The target is RsfS, a bacterial ribosomal silencing factor that keeps the two ribosomal subunits from joining. The site is a stretch of beta sheet with a neighbouring helix and loops, where aromatic and aliphatic side chains lie among charged ones.

Target sequence: MTKPKKTSAKAVAAAKTAKLTRRLLPPALKAAIEASLNKKAEDVVVLDLRAAVTFTEFFLIMTGLNVRQTGALAEAIEHDLKAMNLRPIGMEGAARGEWILMDYGWFIVHIFSPASRDYYALERLWSDAPSLMV

The binder is a 74-residue miniprotein that meets this site mainly through helices 1 and 4.

Starting sequence: MDKKEQASRLLEFIERELESSGMIELFAAFQELMDSPSPKNIEKAKKLIEEFKKDVPESKLYVFKIVLKILKED

Structure prediction before any mutation:
Amino acid sequence: MTKPKKTSAKAVAAAKTAKLTRRLLPPALKAAIEASLNKKAEDVVVLDLRAAVTFTEFFLIMTGLNVRQTGALAEAIEHDLKAMNLRPIGMEGAARGEWILMDYGWFIVHIFSPASRDYYALERLWSDAPSLMV
Amino acid sequence: MDKKEQASRLLEFIERELESSGMIELFAAFQELMDSPSPKNIEKAKKLIEEFKKDVPESKLYVFKIVLKILKED
């Protein structure tokens, strides 16, 4: 039985100052990172949002050089996570490929073209969140 | 980039990817919130997000929730 936990002030402070390490990430996130790197994703970042928002726990953010590569990244992640019995709850933006959002519930994958990543500046909203540059 | 400009850019993404008929009222409420970020309009946007959860996949609502976070800055 999974219950929401009461977040203490000490736990929130620790989350703000704690560094993420790749070794300690949940297996699904590690698999998504591996798939991304195998397809030459650039500037791969994990944001720990557990103290900042309630609708998800992590963002996995990356850049594909062009819309063909953003599509290939999405396909590779989906393929490798499917082998772990994980499928996206939803996917947005795949048709245009400039910003692809893959919703896995407790984490969300964001795949941007270079120009779109700068344009939307999504990461700036959580500058205080623990992060890992892969 | 100021937060209002960022919210505007995120609404462009919503419009391009979510312009289909099922979300016109929600999008309009967010345009109104952009024009007048009042507590009344914030509550209206929050209520409409909750109402639309019944009709649309959660993935379509995440960017609206991000815009709401930006516009609630105070």

All structures and binding effects here are computed, and however reasonable they look, none has been measured. Each trial mutates the working design, the best so far, and is compared with it.

## Trial 1: Q6→F

Binder Q6, on helix 1, hydrogen-bonds to the target backbone at Y120 and A121 and touches L125. What does Q6→F do?

Prediction: The variant is predicted to bind far worse. The ring lies against target A121, R124 and L125 but cannot make the hydrogen bonds, which probably matter more than added nonpolar surface.

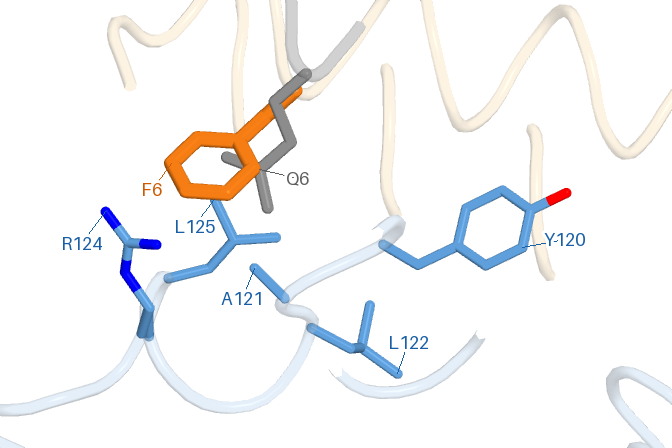
Q6→F near target Y120, A121, R124 and L125, with the old side chain gray, the new one orange and target residues blue. Only one of the repeated predictions is pictured each time, with dashes for its possible hydrogen bonds; a bond that most other predictions lack is treated as absent in the text.

## Trial 2: R16→K and K60→F

Binder loop residue R16 sits near the similarly charged target R96, while K60 on helix 4 forms a salt bridge with target E92. How do R16→K and K60→F fare together?

Prediction: Worse binding is predicted. K16 touches target R96 and makes a backbone hydrogen bond with it, while F60 rests against E92 without pairing charges. The lost salt bridge is a plausible cause, though this trial cannot separate the mutations.

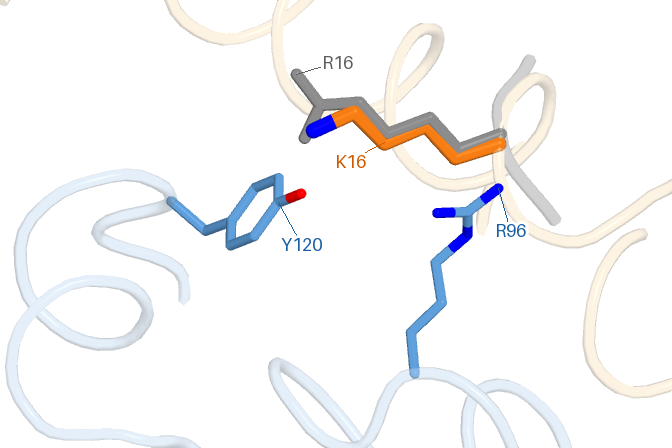
R16→K with target R96 and Y120.

## Trial 3: R16→V and E17→D

Next to R16, binder E17 touches target G93 and forms a salt bridge with R96. What happens with R16→V and E17→D, which shorten both side chains?

Prediction: This pair is predicted to bind worse. Neither new residue keeps a lasting contact with the target. Aspartate may be too short to reach R96, but either mutation could be responsible.

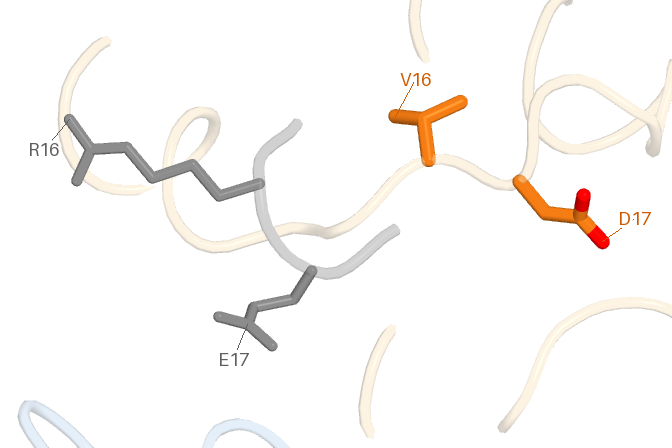
R16→V and E17→D, with the old binder laid onto the new pose.

## Trial 4: S59→A

On helix 4, binder S59 nestles against target G90, E92 and D103 and hydrogen-bonds to E92. What if S59→A removes its hydroxyl?

Prediction: The design is predicted to bind much worse. The binder adopts a different pose, with A59 against target W99. The serine's hydrogen bond may help position helix 4 on the sheet.

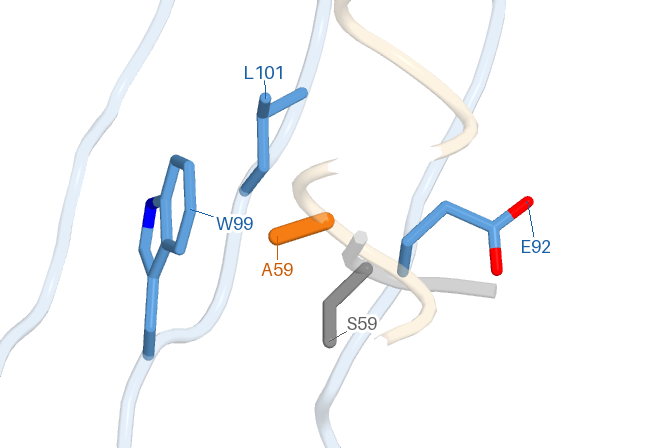
S59→A with target E92, W99 and L101, the old binder laid onto the new pose.

## Trial 5: E12→A

Binder E12, on helix 1, hydrogen-bonds to target Y119. What follows from E12→A?

Prediction: With alanine, the binder is predicted to bind worse. A12 has no consistent partner on the target, and the pose changes, suggesting that the hydrogen bond helps orient this design.

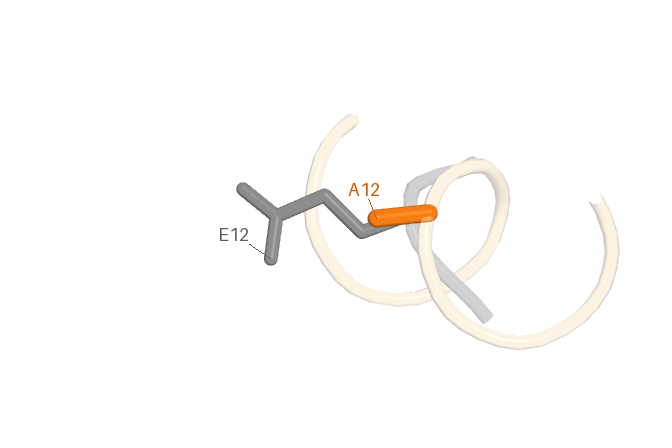
E12→A, with the old binder laid onto the new pose.

## Trial 6: S59→L

What if S59→L puts a larger, nonpolar side chain where the binder's serine meets target G90, E92 and D103?

Prediction: Binding is predicted to be far worse. The pose changes and L59 meets target W99, as alanine does. Both a smaller and a larger replacement lose the hydrogen bond to E92, which points to the hydroxyl as the useful feature.

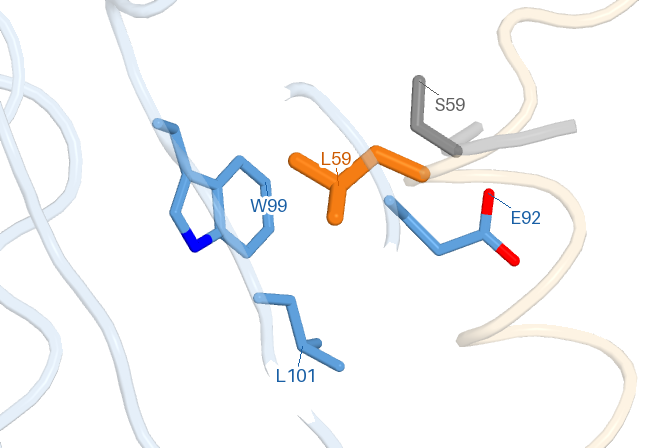
S59→L with target E92, W99 and L101, the old binder laid onto the new pose.

## Trial 7: M1→E

The binder's first residue, M1, only grazes target Y119, Y120, A121 and R124. How does M1→E affect binding?

Prediction: The mutant is predicted to bind worse. E1 settles against nothing on the target. The original contacts are so light that they do not clearly explain the result.

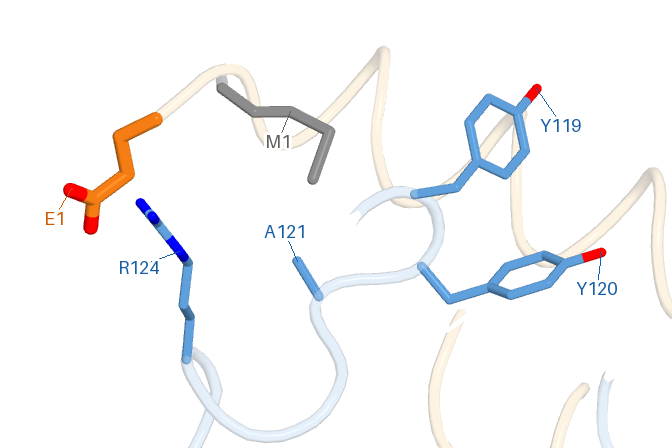
M1→E with target Y119, Y120, A121 and R124.

## Trial 8: K60→M

Binder K60 pairs with target E92. What does K60→M do, keeping a long side chain without the charge?

Prediction: It is predicted to bind worse. M60 still touches E92, but the salt bridge is gone, a likely cause. Further along the helix, binder I66 trades target L122 for F55, and binder K69 leaves target W126.

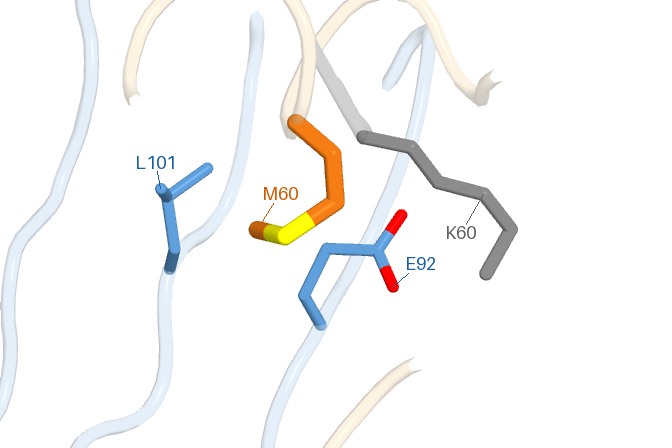
K60→M with target E92 and L101.

## Trial 9: Q6→E

Binder Q6 bonds through its amide to the backbone of target Y120 and A121. How does Q6→E, similar in shape but negatively charged, compare?

Prediction: Far worse binding is predicted. E6 touches target A121 and L125 without the hydrogen bonds, and binder E17 loses its salt bridge to target R96. A carboxylate cannot donate a hydrogen bond as an amide can, which probably explains why shape is insufficient.

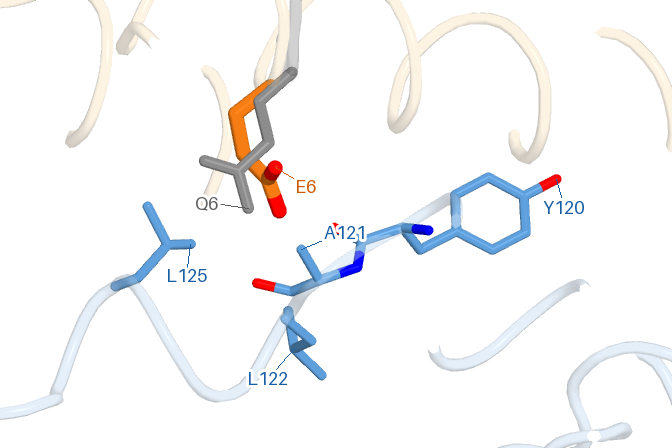
Q6→E with target Y120, A121, L122 and L125.

## Trial 10: K69→V

Late in helix 4, binder K69 leans on target W126. What comes of K69→V?

Prediction: The variant is predicted to bind better and becomes the working design. V69 lightly brushes target V53, F55 and W126. A compact, uncharged side chain may suit these hydrophobic neighbours, although such faint contacts leave the reason uncertain.

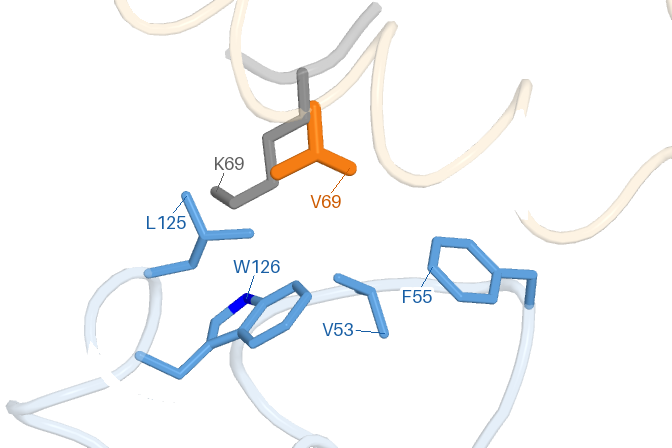
K69→V with target V53, F55, L125 and W126.

## Trial 11: V69→A

Binder V69 is just within reach of target V53, F55 and W126. What if V69→A trims it?

Prediction: The trimmed design is predicted to bind worse, so valine stays. A69 grazes V53 and F55 but no longer reaches W126, while binder I66 gains contact with F55. Alanine probably covers too little of this patch.

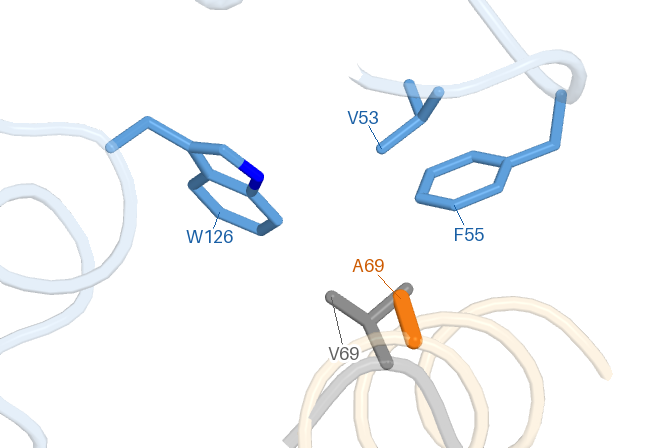
V69→A with target V53, F55 and W126.

## Trial 12: I66→K

Binder I66, on helix 4, sits against target L122 and W126. What is the effect of I66→K?

Prediction: The mutant is predicted to bind far worse. It cannot be placed reliably on the target, so its contacts are unknown. The likely difficulty is the cost of burying a charge among hydrophobic side chains.

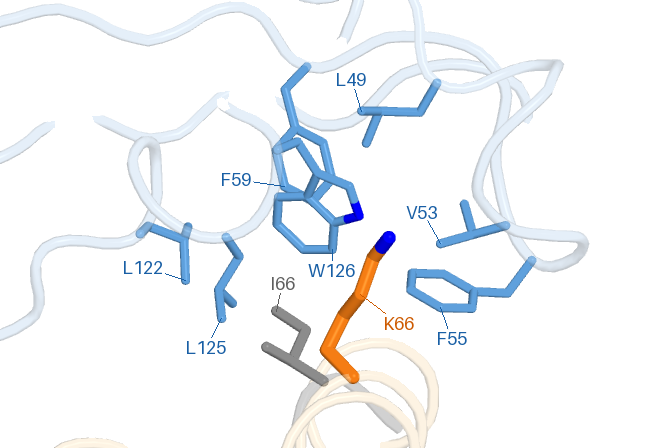
I66→K laid onto the earlier design's pose, with target F55, F59, L122, L125 and W126.

## Trial 13: R9→F

On helix 1, binder R9 lies along target Y119 and Y120 and hydrogen-bonds to the Y119 backbone. How does R9→F fare?

Prediction: Binding is predicted to be much worse. F9 touches both tyrosines but makes no hydrogen bond, and binder I66 loses contact with target L122. Aromatic contact apparently cannot replace arginine's bond to the backbone.

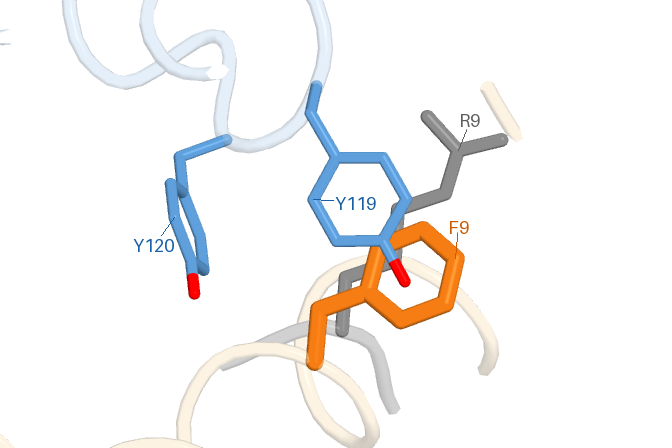
R9→F with target Y119 and Y120.

## Trial 14: R16→E

In the working design, binder R16 makes only glancing contact with target R96 and Y120. What happens when R16→E reverses its charge?

Prediction: The design is predicted to bind far worse. E16 forms a salt bridge with target R96, while binder I66 parts from target L122. These changes do not readily explain so large a drop, and they show that a new charge pair is no guarantee of improvement.

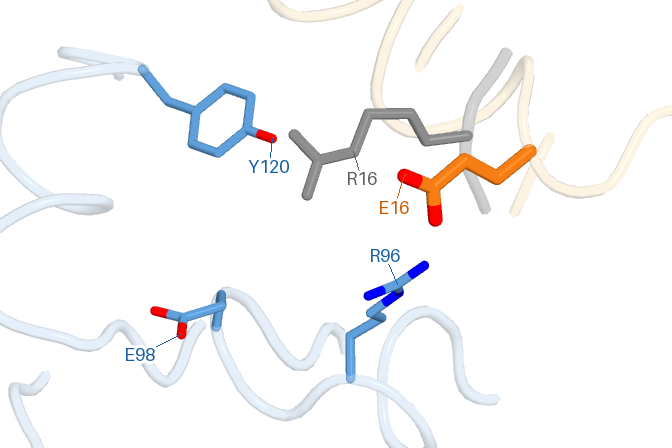
R16→E with target R96, E98 and Y120.

## Trial 15: K60→F

Binder K60 still forms its salt bridge with target E92. What does K60→F do on its own?

Prediction: It is predicted to bind far worse. F60 touches E92 without a salt bridge, and binder S59 and V63 lose contact with target G90 and W99, respectively. Binder E58 also comes near the similarly charged target D103. Every replacement tried here removes the positive charge, which is probably what this position needs.

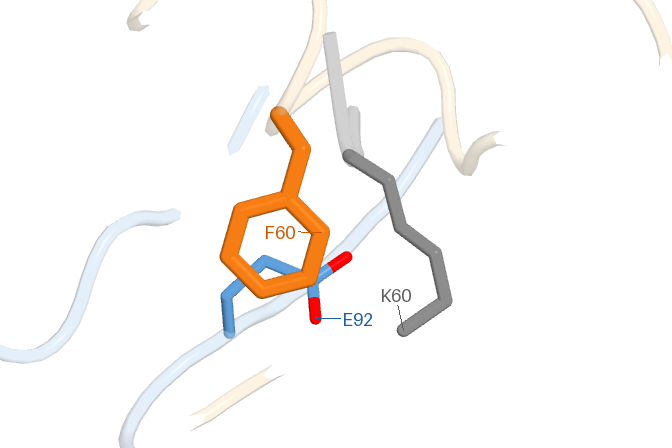
K60→F with target E92.

## Trial 16: Y62→K and K65→Q

On helix 4, binder Y62 rests on target F55 and I108, and binder K65 also touches F55. What do Y62→K and K65→Q do together?

Prediction: Better binding is predicted, and both mutations join the working design. K62 keeps the contacts with F55 and I108 and adds a salt bridge to target D103, while Q65 stays against F55. Lysine may fit because its hydrocarbon stem covers nonpolar surface while its tip reaches the acid, but neither mutation is tested alone. Among other shifts, binder F13 gains contact with target E92, while binder E12 and E17 lose their polar links to target Y119 and R96.

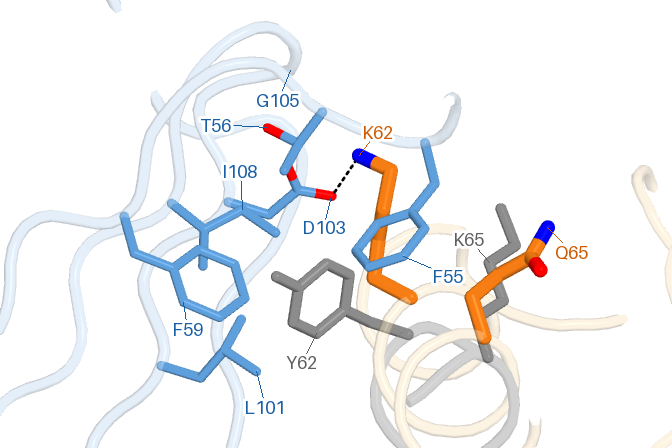
Y62→K and K65→Q with target F55, D103 and I108.

## Trial 17: R9→V

Binder R9 retains its hydrogen bond to the target backbone and its contacts with Y119 and Y120. What if R9→V puts a short, branched side chain there?

Prediction: The variant is predicted to bind worse. V9 touches both tyrosines, but binder L10 loses contact with target Y120. As with phenylalanine, the missing hydrogen bond is a likely cause.

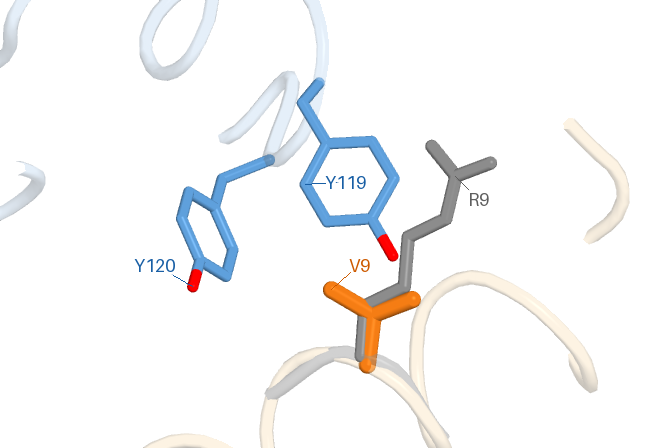
R9→V with target Y119 and Y120.

## Trial 18: L18→P

Binder L18 lies in a loop and has no lasting contact with the target. What follows from L18→P?

Prediction: With proline, the binder is predicted to bind better, and the mutation is carried forward. P18 has no consistent target partner either, so contacts do not explain the gain. Proline restricts the backbone and might favor a useful loop shape.

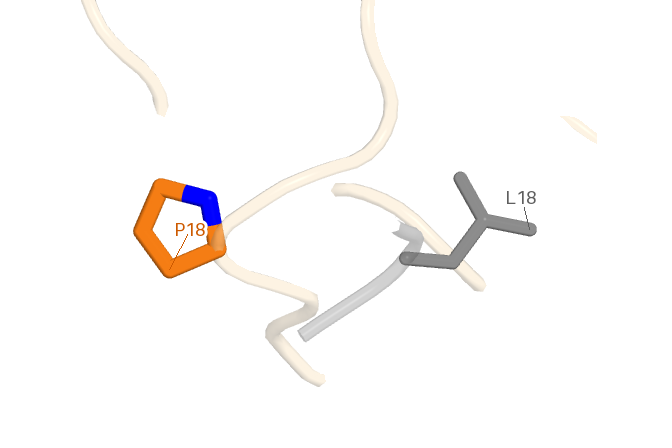
L18→P, with the old binder laid onto the new pose.

## Trial 19: Q6→G

Binder Q6 still hydrogen-bonds to the backbone of target Y120 and A121. What happens when Q6→G removes the side chain?

Prediction: Much worse binding is predicted. G6 makes a backbone hydrogen bond with target Y119, but glutamine's bonds are gone, as is the bond from binder R9 to Y119. Binder L10 and F13 also lose contacts. All replacements tried for Q6 lack its amide, which seems to anchor helix 1.

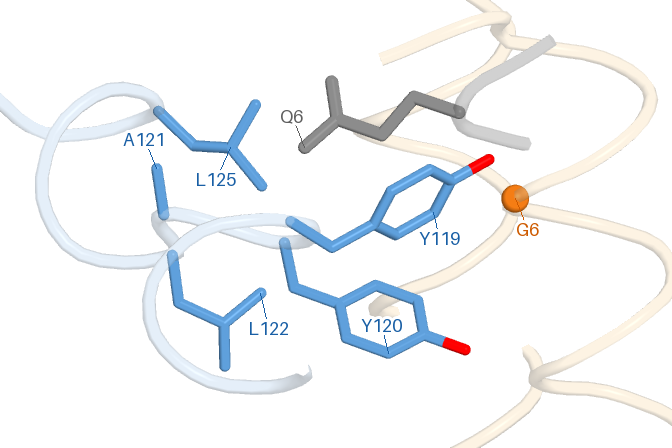
Q6→G with target Y119, Y120, A121, L122 and L125.

## The resulting design

The best design comes from trial 18 and carries L18→P, Y62→K, K65→Q and K69→V. It is predicted to bind far better than the starting design, and its interface is modelled with confidence.

Final sequence: MDKKEQASRLLEFIEREPESSGMIELFAAFQELMDSPSPKNIEKAKKLIEEFKKDVPESKLKVFQIVLVILKED

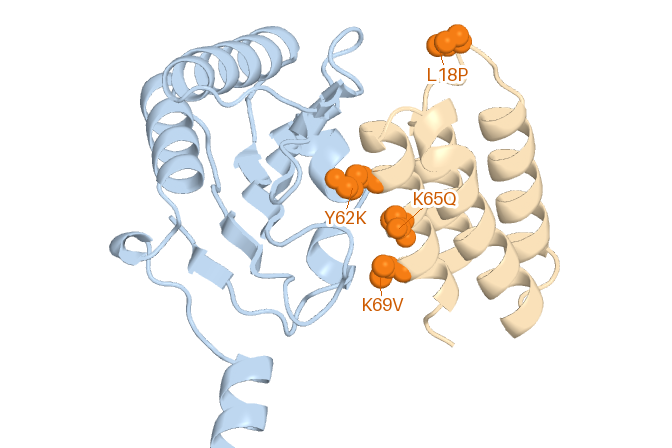
The final complex, with the target pale blue, the binder pale orange and side chains that differ from the start as orange spheres.

## What does this target want from a binder?

On helix 1, the predictions favor side chains that hydrogen-bond to the target backbone from Y119 to A121: glutamine at binder position 6 and arginine at 9. Binder L10 and F13 cover the hydrophobic surface around target W99 and Y120, though no trial tests them.

On helix 4, they favor polar partners for the acids on the target's sheet: serine at 59 and lysine at 60 for target E92, and lysine at 62 for target D103, the last supported only together with glutamine at 65. Further along, the preference turns nonpolar, with isoleucine at 66 and valine at 69 facing the patch around target F55 and W126. Proline is favored at binder loop position 18, without direct contact.

The predictions argue against giving up the hydrogen bonds at binder positions 6, 9 and 59, removing the charge at 60, placing lysine at 66 or shrinking 69 to alanine. They also disfavor glutamate at positions 1 and 16, even though at 16 it forms a salt bridge with the target.